A nanobody against a VapC family toxin

The surface this nanobody covers is a patch of helices and loops, where leucines and a tryptophan lie among charged side chains and exposed backbone. It belongs to a type II toxin-antitoxin system VapC family toxin from an Alphaproteobacteria bacterium.

Target: MRLLVDTHALLWWLTDNPRLSYAAEAAIADPDNDVFVSACIGYEIAYKQRLGRLPALPESLTRRLEREGIGAMPVSLGHALAAAALPGPHRDPWDRIMMAQALAEHCHVVTVDRVFADYNVPVLW

Starting nanobody: QVQLVESGGGLVQAGGSLRLSCAASGSIFSLSAVGWYRQAPGKQRELVAVINSLGITKYADSVEGRSTISSDNAKNTVYLQLSSLKPEDTAVYYCNAIRSSFADPDDAEEYWGQGTQVTVSS

Predicted starting complex, target first:
């Protein structure tokens, strides 16, 4: 199964936070799954850290993802254009990019947020 | 809850120096940014200096080169050293802190101290 992990789920995974559901934890840990994070959530995390709205991680995000075997999924122009074209009122650009990426790249999104299902994106939680 | 207490303000001659202190309740490692703002009478509150959780600092142009922000984790205290003080630096100086967490990454909380007066005489 191809998994695209959202910001909250990723941060809870990296910090062993119990807010991560059992099913999400099991799916990310399963060696038969291909686990990705969008490059756009890397921007979101780093930007919040620079503004002081998110704590620093003990090690760089890049190094941690490599050690965890989590792939970084680049955002293509095609992903960005498809995200803008999604039919519906949801305004968060990071979520819309992830929705478009998940549809184009055939991923389940690991997220607690029900909005992804509203856009016919497969969700795992 | 975070409580911030400023100290080190007072009256100083132009060209002098001061060190402002901000003591935080709890550990400062739980704060993802700590900084100093100032407000002169009739003016908007403006940034003076900030240090974030990555250790990156930012200074207002008006104090760059004559100010240093630093921290002492053992004392849960953040310092602002001001030198070459000018009458234009006369203001109430406020400590500001942001508490954030990985558990609630969209819900950072901002805290302010009560302020400490700095008066620079000519």
């Amino acid at each position: 199964m191809r998994l695209l992990v959202d910001t909250h789920a990723l941060l809870w995974w990296l910090t062993d936070n119990p807010r991560l559901s059992y099913a999400a934890e099991a799916a990310i840990a399963d060696p038969d799954n291909d686990v990705f994070v969008s490059a756009c959530i890397g921007y979101e995390i780093a930007y919040k850290q620079r503004l002081g709205r998110l704590p620093a991680l003990p090690e760089s995000l890049t190094r941690r993802l490599e050690r965890e075997g989590i792939g970084a999924m680049p955002v293509s122009l095609g992903h960005a254009l498809a995200a803008a074209a999604l039919p519906g009122p949801h305004r968060d650009p990071w979520d819309r990019i992830m929705m478009a990426q998940a549809l184009a790249e055939h991923c389940h999104v690991v997220t607690v947020d029900r909005v992804f299902a509203d856009y016919n994106v497969p969700v795992l939680w | 809850q975070v409580q911030l207490v400023e100290s080190g303000g007072g009256l100083v001659q132009a060209g002098g120096s001061l060190r402002l202190s901000c003591a935080a309740s709890g550990s400062i490692f739980s704060l993802s940014a700590v900084g100093w703002y100032r407000q002169a009478p009739g003016k908007q509150r403006e940034l003076v200096a900030v240090i974030n959780s990555l250790g990156i600092t930012k200074y207002a142009d008006s104090v760059e080169g004559r100010s240093t922000i630093s921290s002492d984790n053992a004392k849960n205290t953040v310092y602002l050293q001001l030198s070459s003080l000018k009458p234009e630096d006369t203001a109430v100086y406020y400590c500001n802190a942001i508490r954030s967490s990985f558990a609630d990454p969209d819900d950072a909380e901002e805290y302010w101290g009560q302020g400490t007066q700095v008066t620079v005489s000519s």

Every structure and outcome here is a prediction, with no measured affinity behind it. Numbering is sequential along each chain, not by an antibody scheme, and residues are the nanobody's unless marked as the target's. Each round is compared with the parent sequence, the best design so far.

In round 1, CDR2's S53 hydrogen-bonds to the backbone of target L54 and touches target P55, while CDR3's F102 lies against target L11, T15, L54, P55 and L57. What does S53R+F102L do?

Result: The variant is expected to be a far weaker binder, and it cannot be placed reliably on the target. Arginine may crowd the loop, or leucine may underfill the hydrophobic patch.

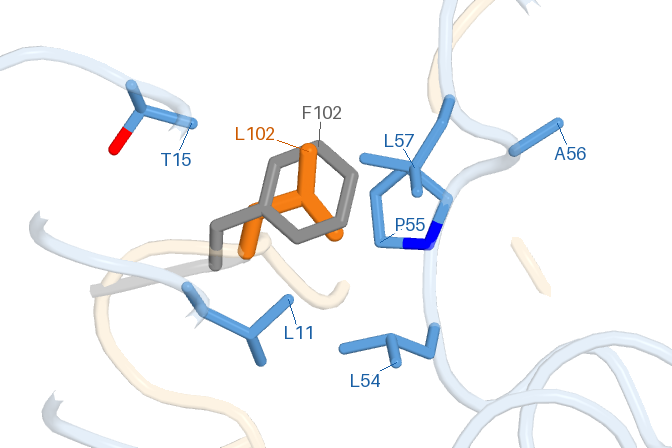
F102L near target L11, T15, P55 and L57, with the old side chain gray, the new one orange and target residues blue. Dashes in these pictures mark polar contacts in a single prediction; some don't hold up in repeat predictions, and the text doesn't count them.

Round 2 concerns S32 in CDR1, which touches target G52 and hydrogen-bonds to its backbone. How does S32T fare?

Result: The mutation is computed to be favorable and enters the parent sequence. Threonine keeps those contacts and reaches target P55, probably through its extra methyl group. N52 and S100 gain hydrogen bonds to the target backbone and E110 forms a salt bridge with target R53, although binder S53 and L54 lose contacts.

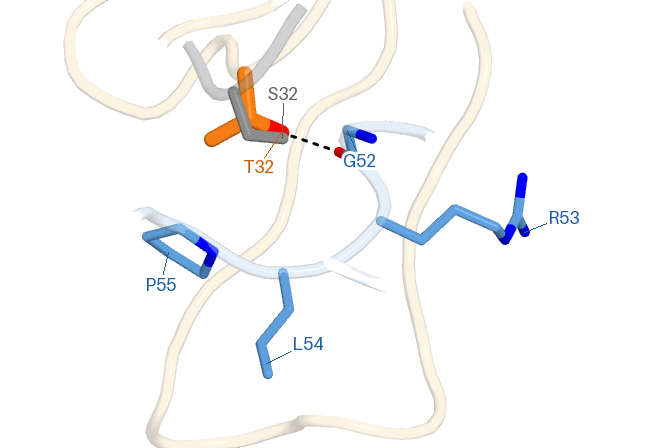
S32T beside target G52, R53, L54 and P55.

Round 3 tries S101L+P105E in CDR3. S101 grazes target L54 and P55, while P105 rests on target H8 and L11, its backbone hydrogen-bonded to target K48. What follows?

Result: A much weaker binder is expected, with no dependable model of the complex. Trading a rigid, nonpolar proline for a charge could be costly, but neither mutation is tested alone.

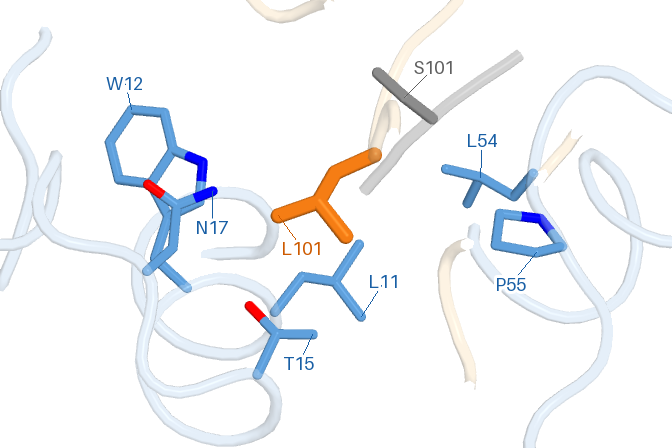
S101L with target L11, W12, T15, L54 and P55.

In round 4, CDR2's K58 has no lasting target contact. S100 lies against target R53 and L54 and hydrogen-bonds to the backbone of target G52 and L54. What comes of K58S+S100A?

Result: This variant is expected to be a stronger binder, and both mutations are carried forward. S58 hydrogen-bonds to target R50, while A100 keeps the packing without the hydrogen bonds. Removing a lysine near an arginine may ease repulsion, and alanine may suit a snug site, but the credit cannot be divided.

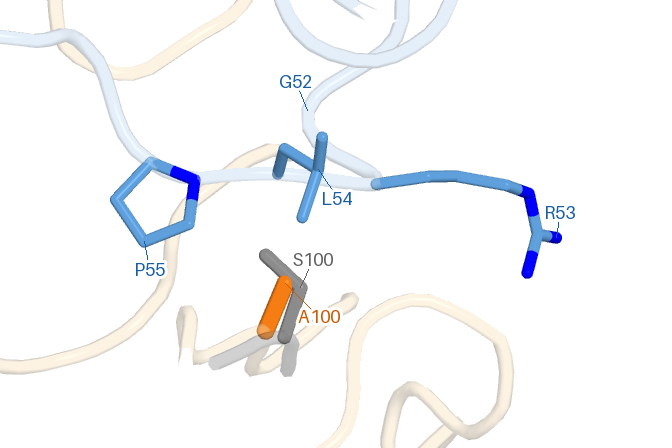
S100A against target G52, R53, L54 and P55.

Round 5 returns to P105, whose ring sits on target H8 and L11. How does P105I compare?

Result: It is computed to be unfavorable. Isoleucine contacts target T7, H8 and L54, but A103 loses its backbone hydrogen bonds to target W12 and R19, and D104 its salt bridge to target R19. Proline probably shapes CDR3 so that these neighbors meet their partners.

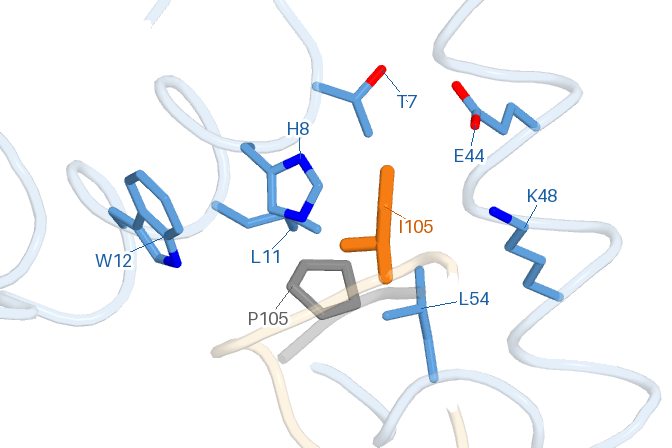
P105I among target T7, H8, L11, K48 and L54.

For round 6, consider T57I+F102L. T57 in CDR2 only brushes target R50, whereas F102 covers target L11, T15, P55 and L57. Which way does the prediction move?

Result: The pair is expected to give a weaker binder. I57 makes no stable contact and L102 no longer reaches target L11, though A33 gains contact with target G52. As in round 1, losing the broad aromatic ring is a plausible but unisolated cause.

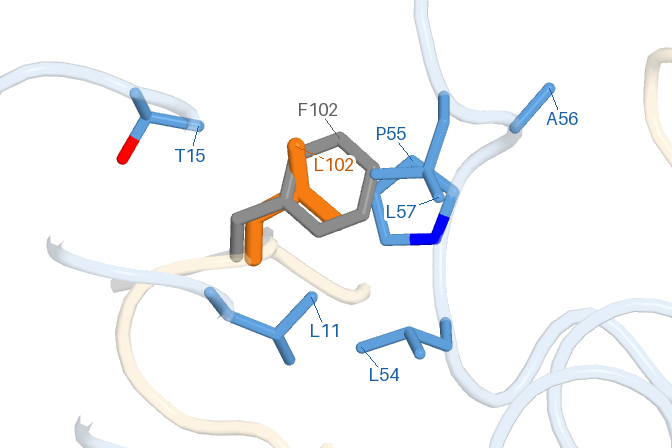
F102L facing target L11, T15, P55 and L57.

Round 7 brings T32R+S58A. T32 touches target G52 and P55 and hydrogen-bonds to the former's backbone, while S58 hydrogen-bonds to target R50. What is the effect?

Result: The combination is computed to be highly unfavorable, and no trustworthy bound arrangement emerges. Arginine may be too large so close to the target backbone, and alanine lacks serine's hydroxyl; either could matter.

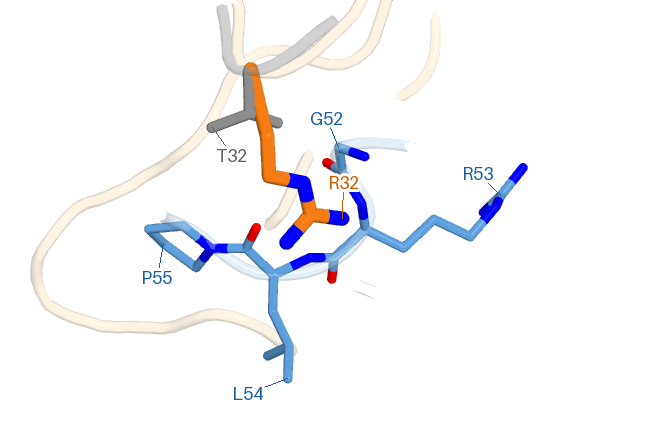
T32R, laid onto the parent's pose, with target G52, R53, L54 and P55.

In round 8, S101 sits at the fringe of target L54 and P55. What happens with S101H?

Result: A weaker binder is expected. Histidine stays just as peripheral, and A108 gains packing against target R53, so the contacts do not explain the decline.

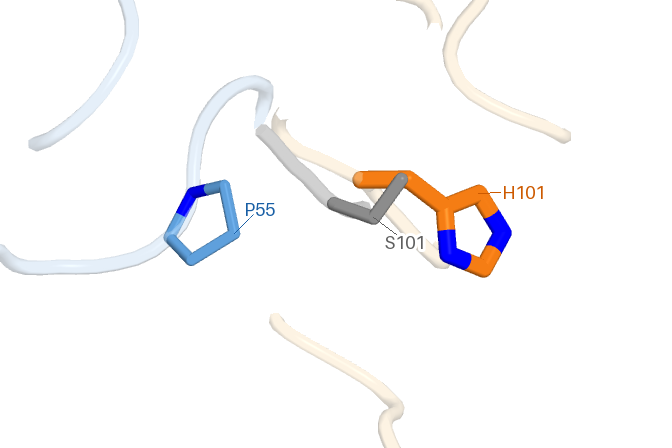
S101H near target P55.

Round 9 combines T32S+A108G. T32 lies against target G52 and P55, and CDR3's A108 skims target R53. How do the smaller residues perform?

Result: They are computed to be very unfavorable, leaving the nanobody's position uncertain. Serine reverses the mutation of round 2, and glycine may add to the cost by loosening CDR3.

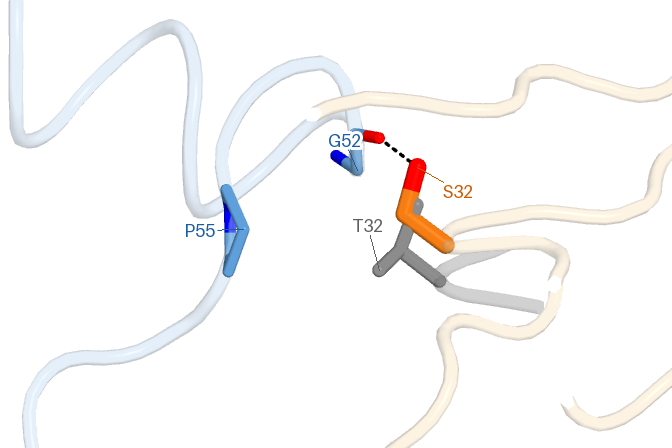
T32S beside target G52 and P55.

In round 10, CDR1's A33 lightly touches target L51 and G52, and CDR2's I56 leans on target R50. What does A33N+I56F bring?

Result: The variant is expected to be a weaker binder. N33 remains marginal and F56 finds no steady partner. A108 gains contacts with target R53, but T32 loses its packing on target G52, and N52 its hydrogen bonds to the backbone of target Q49 and R50. Added bulk at either site may disturb the fit.

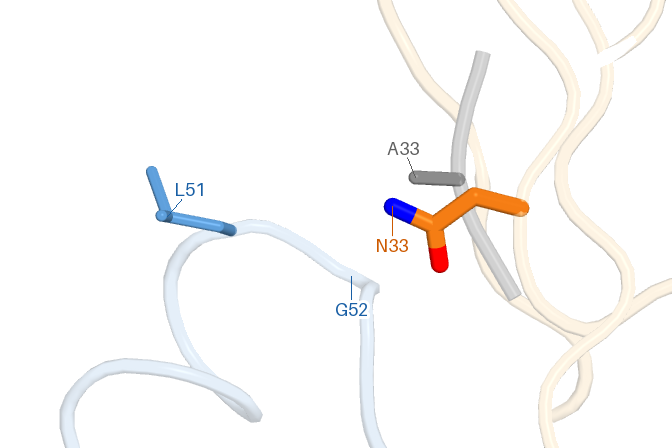
A33N next to target L51 and G52.

Round 11 also involves A33, at the edge of target L51 and G52. What about A33G?

Result: Glycine is computed to be favorable and joins the parent sequence. It hardly touches target G52, but V50 in CDR2 now packs against target L51. Removing the methyl group may let these hydrophobic side chains approach each other.

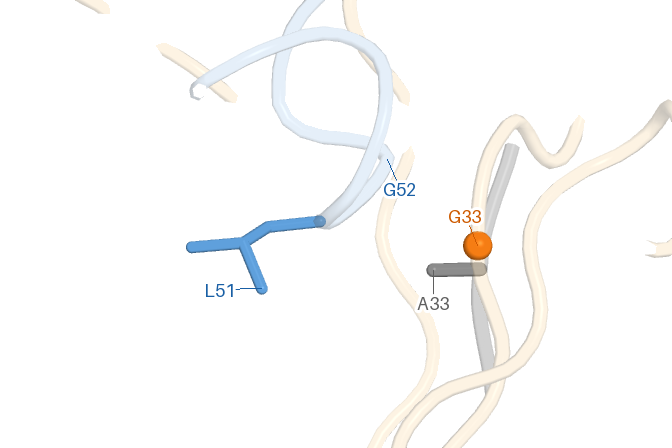
A33G next to target L51 and G52.

Round 12 replaces the proline that contacts target H8, L11 and K48. Where does P105Y lead?

Result: It is expected to make a weaker binder. Tyrosine keeps those partners, adds target T7 and L54, and hydrogen-bonds to target E44. The wider contact does not account for the outcome; as in round 5, proline's backbone constraint may be worth more.

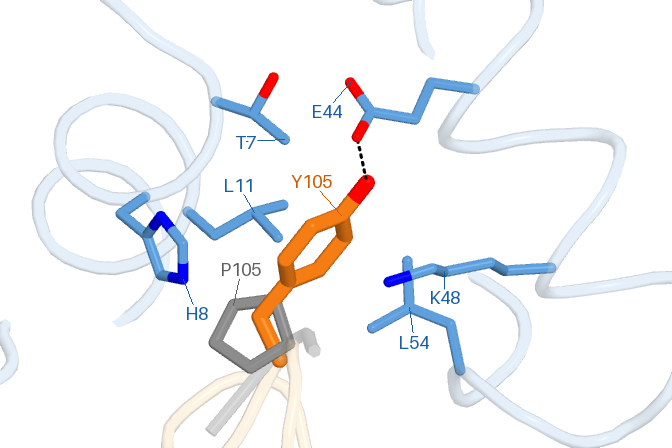
P105Y among target T7, H8, L11, E44, K48 and L54.

In round 13, CDR3's D106 touches target H8 and forms a salt bridge with target K48, while lying near the like charge of target E44. What is the balance for D106T?

Result: The mutation is computed to be strongly unfavorable. Threonine retains only the contact with target H8. The salt bridge apparently outweighs any repulsion from the glutamate.

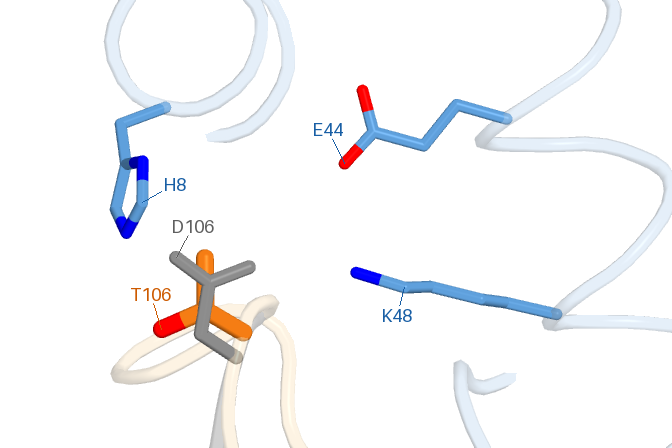
D106T with target H8, E44 and K48.

Round 14 turns to I98 in CDR3, which lies along target R53. How does I98Q do?

Result: A weaker binder is expected. Glutamine makes only glancing contact with target L51, G52 and R53. Arginine has a hydrocarbon stem as well as a charge, and isoleucine probably fits against it better.

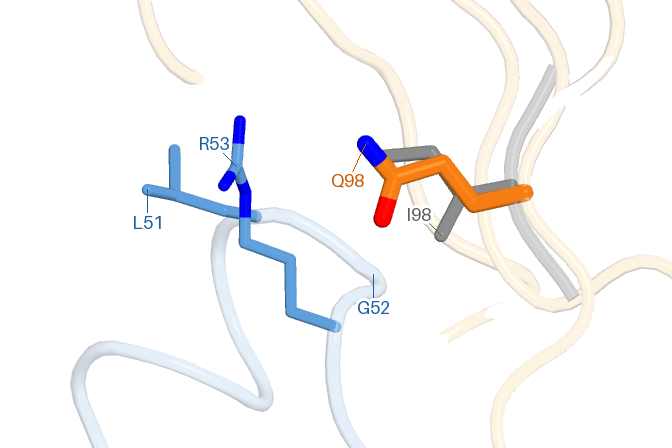
I98Q near target L51, G52 and R53.

In round 15, the backbone of A103 hydrogen-bonds to target W12 and R19. What does A103I change?

Result: The mutation is computed to be unfavorable. Those bonds persist and isoleucine adds packing against target R19, so the contacts offer no explanation. A branched side chain might strain this part of CDR3.

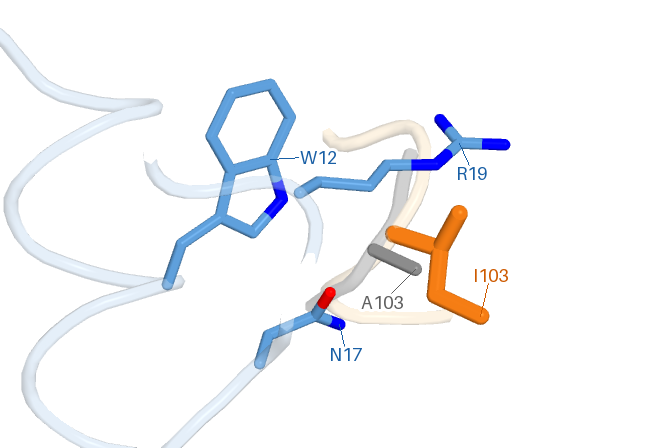
A103I beside target W12, N17 and R19.

Round 16 revisits S101, still just within reach of target L54 and P55. How does S101N turn out?

Result: It is computed to be about neutral, and the parent sequence keeps serine. Asparagine makes the same faint contacts, which suggests that it offers the target nothing new.

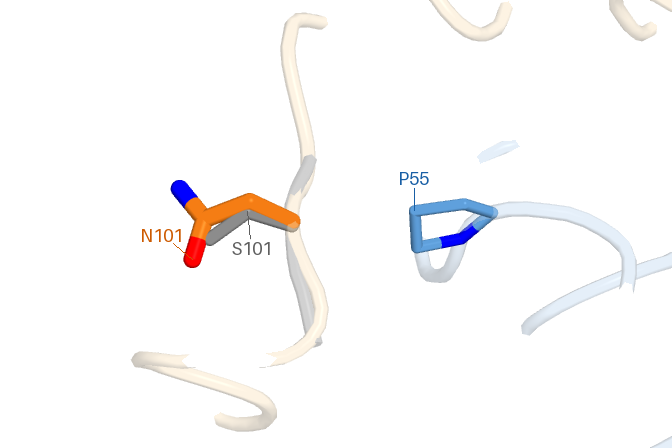
S101N near target P55.

In round 17, T57 hydrogen-bonds through its backbone to target R50. What follows from T57D?

Result: Binding is expected to be about the same, and threonine stays. Aspartate loses the hydrogen bond and only brushes target R50; a loose attraction between their charges may compensate.

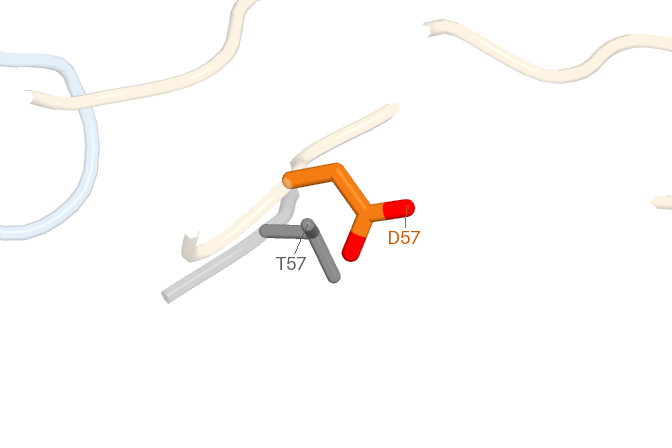
T57D, with no target residue close enough to be drawn.

The best design is the parent sequence from round 11, carrying S32T+A33G+K58S+S100A. It is expected to be a far stronger binder than the start, and its interface is predicted with moderate confidence.

Final nanobody: QVQLVESGGGLVQAGGSLRLSCAASGSIFSLTGVGWYRQAPGKQRELVAVINSLGITSYADSVEGRSTISSDNAKNTVYLQLSSLKPEDTAVYYCNAIRASFADPDDAEEYWGQGTQVTVSS

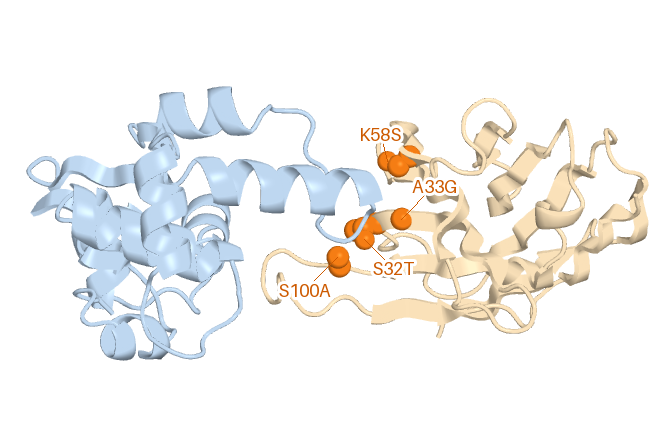
The final complex, with the target pale blue, the binder pale orange and side chains that differ from the start as orange spheres.

The predictions favor a CDR3 with an aromatic F102 across target L11, T15, P55 and L57, a small A103 whose backbone meets target W12 and R19, and proline at 105. Acidic D104, D106 and E110 pair with target R19, K48 and R53, respectively, though only D106 is tested by mutation.

Along the target stretch from Q49 to P55, they favor a close fit: threonine at 32, glycine at 33, and nonpolar packing from V50, I56 and I98. Serine at 58 and alanine at 100 are favored as a pair, while positions 57 and 101 tolerate some small polar replacements.

The models argue against removing the charge of D106, replacing P105, making I98 polar, or putting histidine at 101 or isoleucine at 103. Paired mutations also cast doubt on shrinking F102 or adding bulk at 32, 33, 53 and 56. On this surface, a side chain that touches more of the target does not necessarily improve predicted binding.